Side-chain choices for a minibinder against PCu(A)C

The target is the copper chaperone PCu(A)C from Gracilimonas. The site lies mostly on beta strands, where several methionines sit beside polar residues and neighboring loops.

Target sequence: MRKTVFLLLISGLMLSVACTNQKAEKENVSEEPDVIRERVRPAASGGTSAAYFVYTNSLDKADTLRSVEADFADMVQVHESYETEEGMMGMREQKEVMVQPGQEIRFRQGGLHIMLMGLNQELKAGDSVAIRLKFAGAGEVVRKLQVQP

The binder has 69 residues and meets the site mainly through its second and third helices.

Starting sequence: EKEERIKELEEELEKIKGLVENGSGYSPEYYEDLLFEFYDAAMELRKLDKEKYVPFREHLRKFLGLDFQ

The predicted pose of the binder on its target:
């Protein structure tokens, strides 16, 4: 008897959550930071650059990014910006990154990014470069990116 | 020449260390620039004079999460 009332209330809440069409607020983008301009930063030979882009896990199961490689850099790491307990900004290596089915890994300035260190060539605006992502599930994924400021 | 470059790198590293440790309100882009410049200067100093590099190794760990010898 009392239990039928709970079902109706749940339906009502699910309908207001269907106002996730207001997550179409994402369309309402004063939030250009959600749009990642996919690129690699220009840098001199011997210097350091970073890559920014979006990766979507197309598998129907969770995946894990284990490492990243590039033939033009001595060392490649995934880093994430953070704030220290003293209020300073810092970066730390993420040894692996998990991504759920259908979800994205977003490499962006001020967040998760790929750090490209010890470049063995100059990266000039307009160049095209390749970055290799090594996933546990998907295996090796190659991303081609343009060098842009 | 080499000694002058070493001095320049030490001065740059100390300057960036101060900016990172004492600064606030930086844009993510500017902060990345500071840390990438710190890393590049530290790696060059390491090649030229490892003894003078060693004091900055701790800051590479603190700022960038990098663990070098």

Every structure and binding outcome described here is computed rather than measured. Each variant is made from, and compared with, the best design so far, which I call the template.

1. Leu64 to Trp replaces a helix 3 leucine that rests against target Met115. Think of it as a downgrade to predicted binding. The variant has no reliable bound pose, so crowding by the large indole is only a guess.

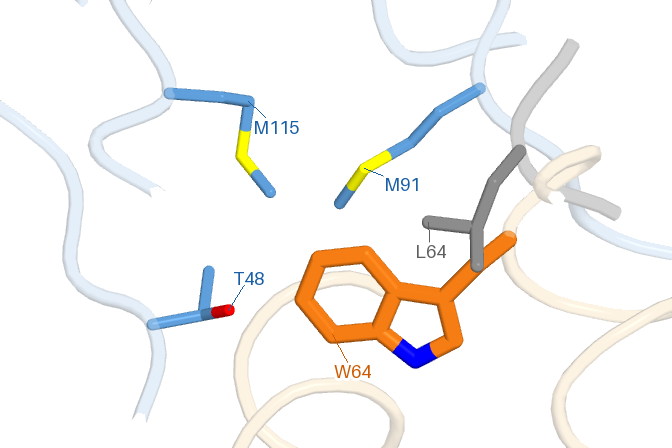
Leu64 to Trp, with the old side chain gray, the new one orange, and target Thr48, Met91 and Met115 blue. Each close-up shows one of several predicted models, with close polar atoms joined by dashes; some don't hold up in repeat predictions, and the text doesn't count them.

2. The binder is altered by Asp33 to Pro and Tyr39 to Pro in helix 2, where the aspartate pairs with target Arg41 and the tyrosine touches target Met117. Its predicted grip is greatly loosened. No dependable pose emerges, plausibly because prolines break the helix's backbone hydrogen bonding.

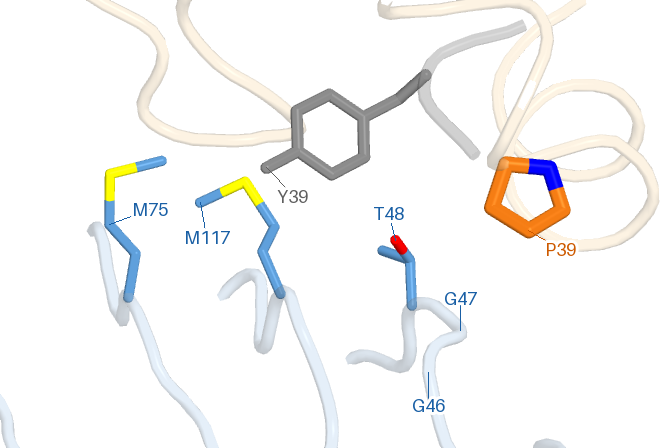
Tyr39 to Pro, laid onto the template's pose, near target Thr48, Met75 and Met117.

3. Phe63 to Leu changes a helix 3 residue whose backbone hydrogen-bonds to that of target Met91. The predicted effect is detrimental. That bond survives, but binder Tyr31 loses its bond to target Gly90, and binder Phe68 leaves target Met75. Perhaps the ring helps position other parts of the binder.

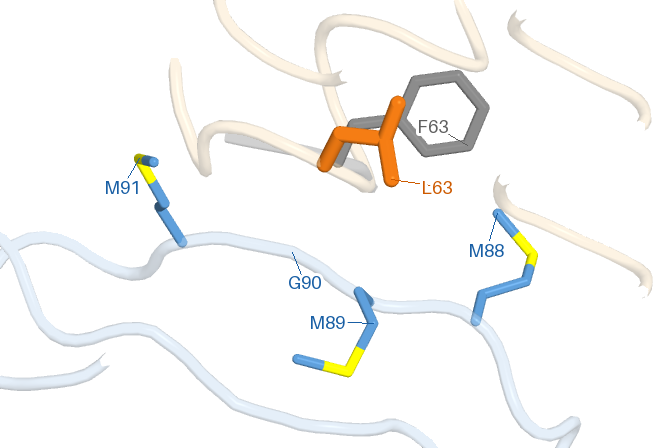
Phe63 to Leu beside target Met88 through Met91.

4. Glu32 to Thr comes with Leu64 to Asn. Glu32, in helix 2, forms a salt bridge with target Arg41 and hydrogen bonds with target Tyr52 and Gln109, while Leu64 touches target Met115. Binding probably deteriorates. Thr32 keeps only a contact with target Met91, and Asn64 makes a backbone hydrogen bond with target His79. Lost polar bonds or lost hydrophobic packing could be responsible.

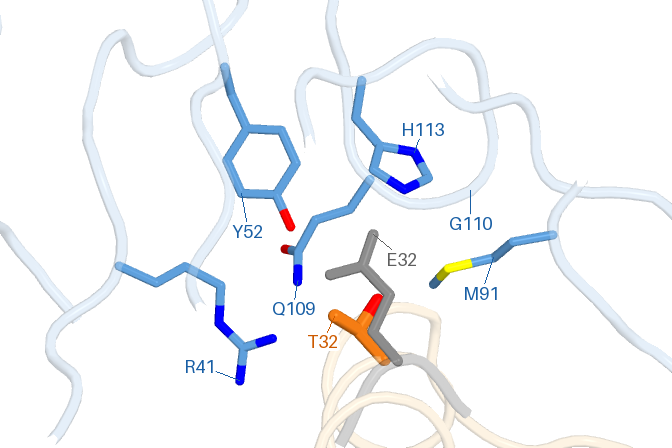
Glu32 to Thr among target Arg41, Tyr52, Met91 and Gln109.

5. Glu29 to Asp and Asp40 to Asn alter helix 2 residues that touch target Gln109 and hydrogen-bond to target Thr48, respectively. This is likely a poorer binder than the template. Asp29 stays on Gln109, while Asn40 bonds to the Thr48 backbone but not its hydroxyl. That loss may matter, though contacts also rearrange elsewhere.

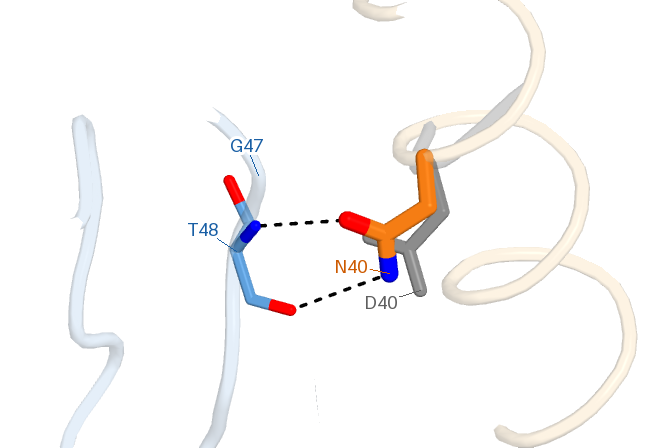
Asp40 to Asn near target Gly47 and Thr48, with the template laid onto the new pose.

6. Glu32 to Met replaces the carboxylate bonded to target Arg41, Tyr52 and Gln109, and Lys62 to Phe changes a helix 3 residue with a backbone hydrogen bond to target Tyr82. They leave the predicted hold looser. Met32 lies against target Met91 and His113, and Phe62 only grazes Tyr82. Nonpolar contact apparently cannot replace the lost bonds.

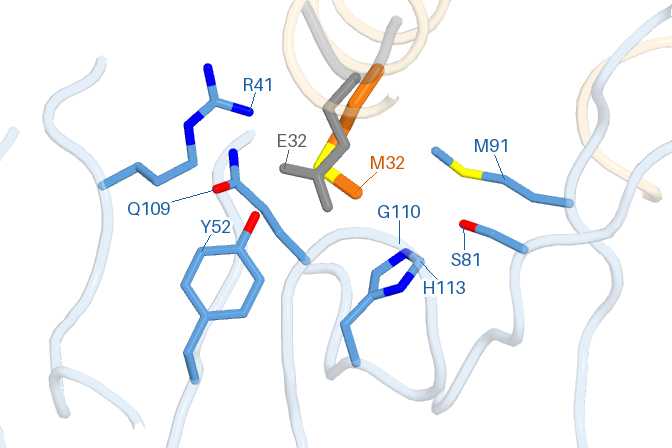
Glu32 to Met among target Arg41, Tyr52, Met91 and His113.

7. Leu64 to Asn and Gly65 to Arg change the leucine on target Met115 and the loop glycine bonded to the backbone of target Met91. Think of the pair as a large downgrade to predicted binding. Without a trustworthy pose, I can only suggest that the methionines disfavor a polar neighbor or that the loop needs glycine's flexibility.

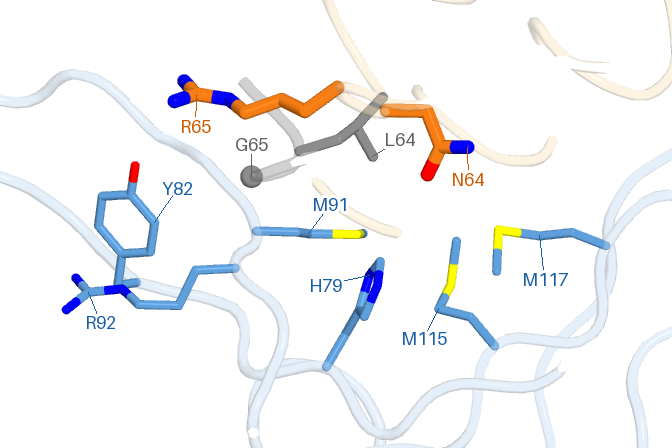
Leu64 to Asn and Gly65 to Arg near target His79, Met91 and Met115.

8. Helix 2 is altered by Leu35 to Phe and Tyr39 to Val, at residues touching target Met91 and Met117, respectively. The modelled grip tightens, and this becomes the template. Phe35 spans target Met89, Gly90 and Met91, Val39 brushes target Thr48 and Met115, and binder Glu32 gains a hydrogen bond to target His113. Broader packing at 35 or less bulk at 39 could explain the gain.

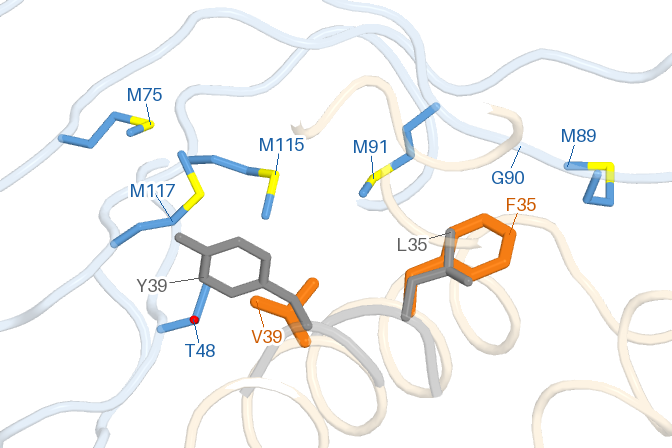
Leu35 to Phe and Tyr39 to Val with target Thr48, Met89, Met91 and Met117.

9. Glu32 to Val and Asp33 to Glu change two partners of target Arg41, the first also bonded to target Tyr52, His113 and Gly110. The predicted effect is strongly detrimental. Glu33 preserves the aspartate's contacts, whereas Val32 hardly reaches the target. That suggests position 32 is the cause, though the mutations are not tested separately.

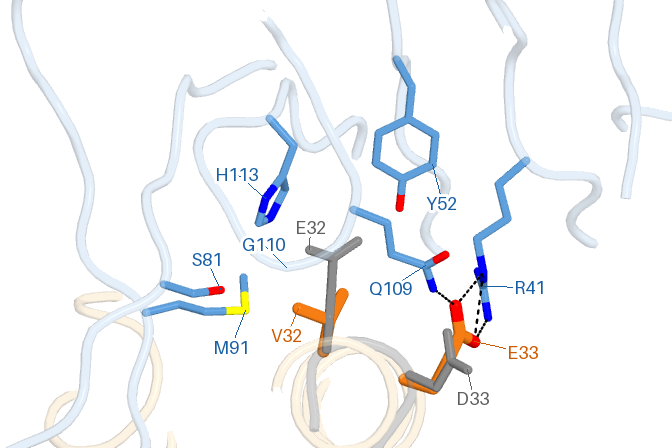
Glu32 to Val and Asp33 to Glu near target Arg41, Tyr52 and His113.

10. Leu64 to Tyr replaces a leucine that now sits against target Met91. Binding probably deteriorates. Tyr64 makes only glancing contact with target His79 and Met91, and binder Glu32 loses target His113. The rigid ring may fit poorly enough to disturb the wider interface.

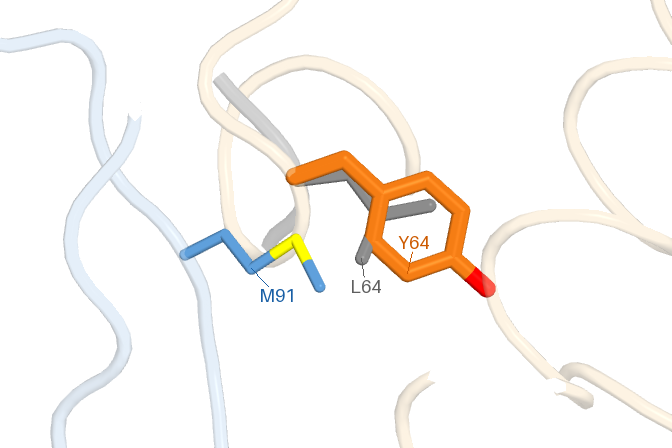
Leu64 to Tyr beside target Met91.

11. Val39 to Leu lengthens a side chain that scarcely reaches target Thr48 and Met115. This is likely a better binder, and it becomes the template. Leu39 settles against target Thr48 and Met117, so the extra carbon probably fills space that valine leaves empty.

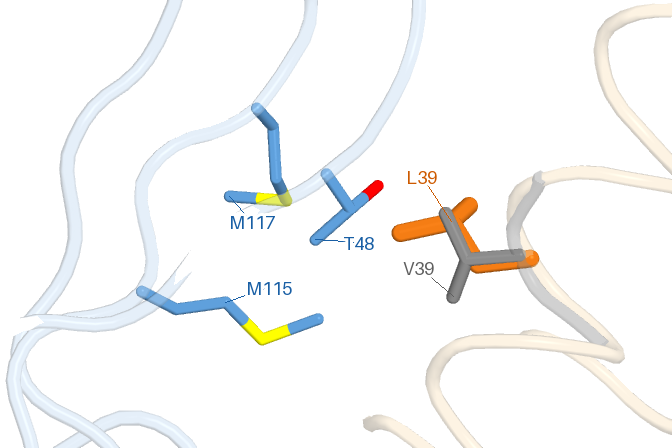
Val39 to Leu with target Thr48, Met115 and Met117.

12. Asp40 to His replaces a residue that touches target Gly47 and hydrogen-bonds to both the backbone and side chain of target Thr48. It leaves the predicted hold far looser. The pose shifts, and His40 merely skims target Pro42, Ala43 and Thr48. A compact carboxylate seems to anchor this part of helix 2 in a way imidazole cannot.

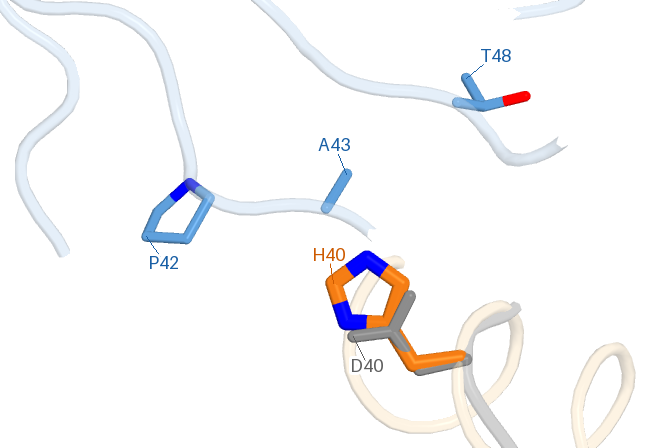
Asp40 to His near target Pro42, Ala43 and Thr48, with the template laid onto the new pose.

13. Phe35 to Trp and Asp40 to Ser change the ring covering target Met89 through Met91 and the acid bonded to target Thr48. Think of them as a downgrade to computed binding. Trp35 trades that packing for a hydrogen bond to the Met89 backbone, and Ser40 seems too short to engage Thr48. Either could account for the drop.

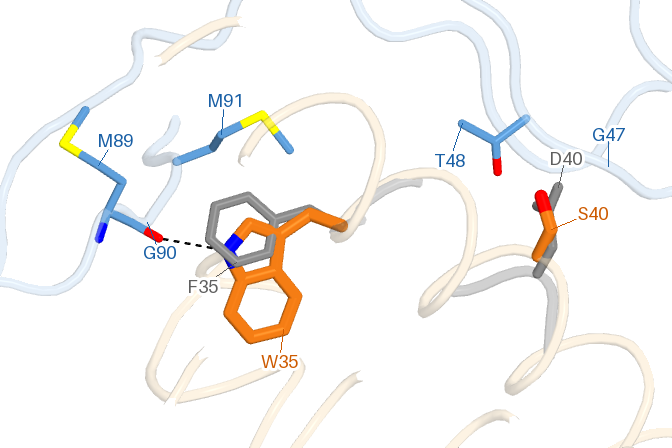
Phe35 to Trp and Asp40 to Ser with target Gly47, Thr48 and Met89 through Met91.

14. The binder is altered by Tyr31 to His, at a helix 2 position leaning on target Met89. Its predicted grip stays about the same, and the template keeps tyrosine. His31 also touches Met89, suggesting that either ring will serve.

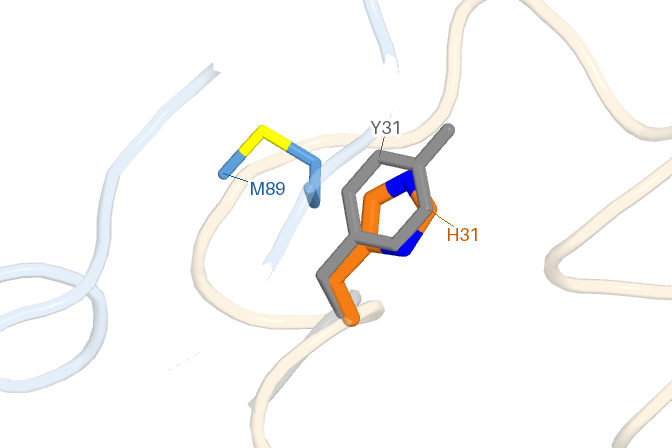
Tyr31 to His beside target Met89.

15. Val20 to Leu, in helix 1 at the fringe of target Met88, accompanies Leu64 to Phe, where the leucine again touches target Met115. The predicted effect is strongly detrimental. Leu20 remains peripheral, Phe64 contacts target Met91 and Met115, and binder Lys62 leaves Met88. These contacts do not explain so large a drop.

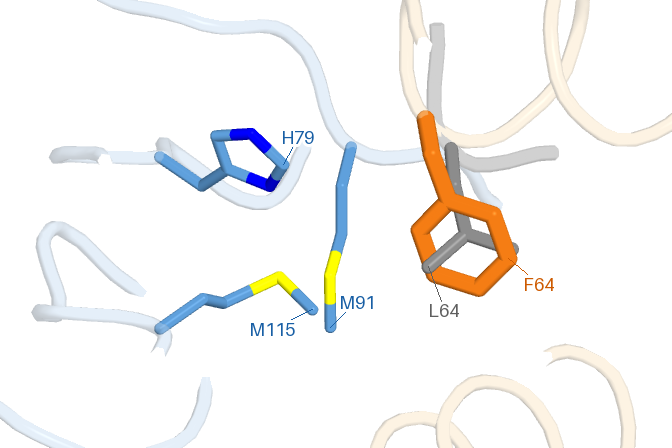
Leu64 to Phe near target His79, Met91 and Met115.

16. Glu32 to Trp removes the acid bonded to target Arg41, Tyr52 and the Gly110 backbone. Binding probably deteriorates sharply. The complex cannot be modelled with confidence, but a bulky indole presumably neither fits this polar spot nor accepts its hydrogen bonds.

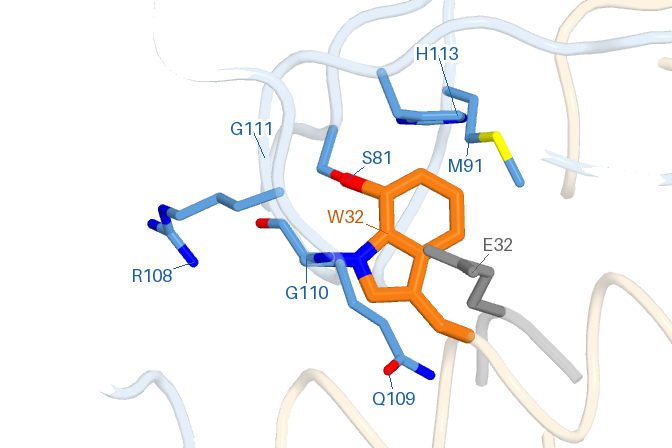
Glu32 to Trp among target Met91, Gln109, Gly110 and His113.

17. Phe35 to Asn and Lys62 to Ile replace residues lying on target Met89 through Met91 and on target Met88, respectively. The variant is likely on par with the template and is not carried forward. Asn35 makes little contact, while Ile62 gains a backbone hydrogen bond with target Tyr82. Either the ring is dispensable or other contacts offset its loss.

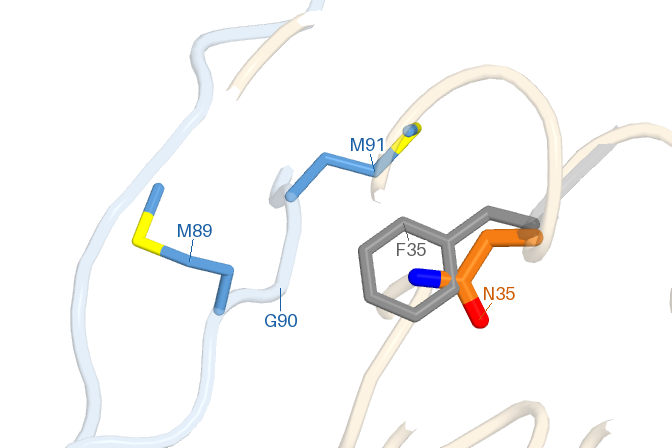
Phe35 to Asn beside target Met89, Gly90 and Met91.

18. Phe36 to Gln changes a helix 2 ring surrounded by target Arg41, Thr48, Ala50, Met91 and Met115, and Phe68 to Arg changes a tail residue on target Met75. They leave the predicted hold far looser. No convincing pose remains, possibly because two hydrophobic contacts turn polar at once.

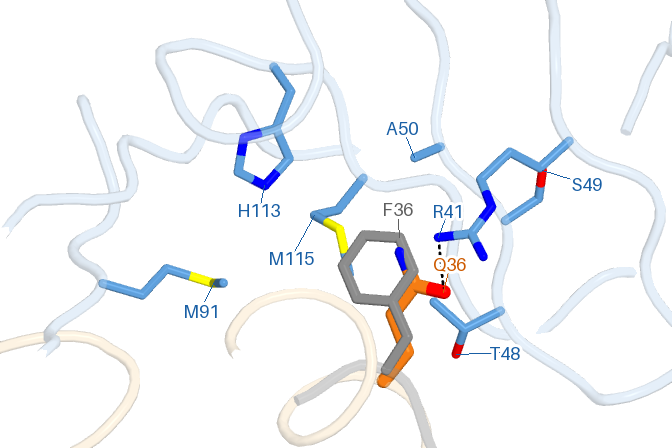
Phe36 to Gln among target Arg41, Thr48, Ala50, Met91 and Met115.

19. Phe36 to Ile replaces that same ring, alongside Arg61 to Val at a helix 3 position with no consistent target contact. Think of the pair as an upgrade to predicted binding, and both are kept. Ile36 touches target Arg41, Thr48 and Met115, Val61 still has no consistent partner, and binder Glu32 loses its salt bridge but regains contact with target His113. The contacts do not clearly explain the gain, and neither mutation can be credited alone.

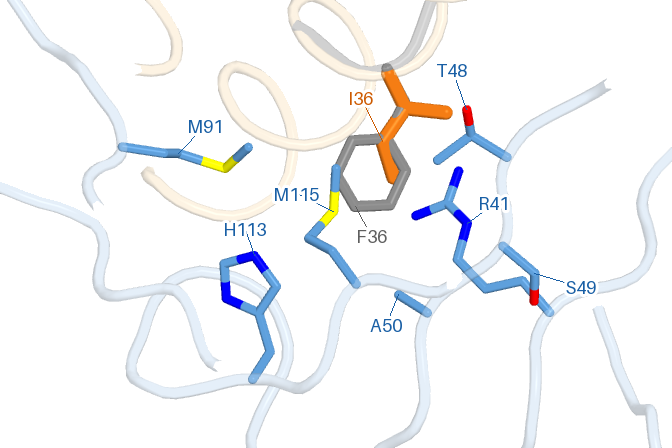
Phe36 to Ile among target Arg41, Thr48, Ala50, Met91 and Met115.

The best design is variant 19, which carries Phe35, Ile36, Leu39 and Val61. Its interface is confidently modelled, and it is predicted to bind far better than the start.

Final sequence: EKEERIKELEEELEKIKGLVENGSGYSPEYYEDLFIEFLDAAMELRKLDKEKYVPFREHLVKFLGLDFQ

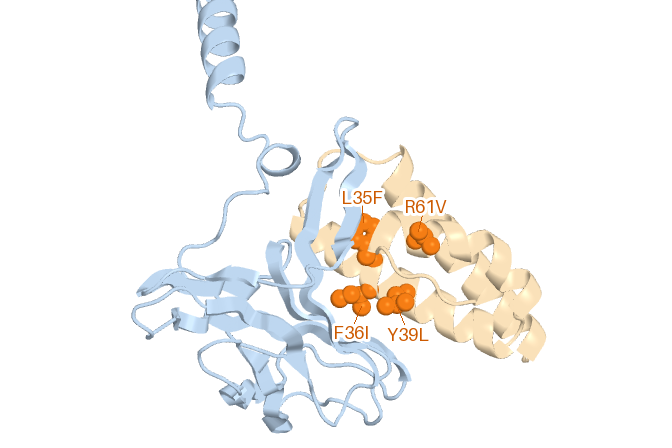
The whole final complex, with the target pale blue, the binder pale orange and side chains that differ from the start as orange spheres.

The predictions favor a helix 2 with a hydrophobic middle between two acidic anchors. Glu32 hydrogen-bonds to target Tyr52 and Gly110, and Asp40 holds target Thr48 by both backbone and hydroxyl. Every variant replacing either anchor fares worse, although the Glu32 salt bridge itself appears dispensable, with binder Asp33 still pairing with target Arg41.

Between the anchors, the favored combination is Phe35 across target Met89 through Met91, Ile36 against target Met115, and Leu39 reaching target Met117. Only leucine over valine at 39 is shown in isolation, and positions 31 and 35 allow some latitude. In helix 3, the predictions favor Phe63 and Leu64 beside target Met91. They argue against aromatic rings at 64 and, on the evidence of paired mutations only, against prolines in helix 2 and polar replacements at 36, 64, 65 and 68.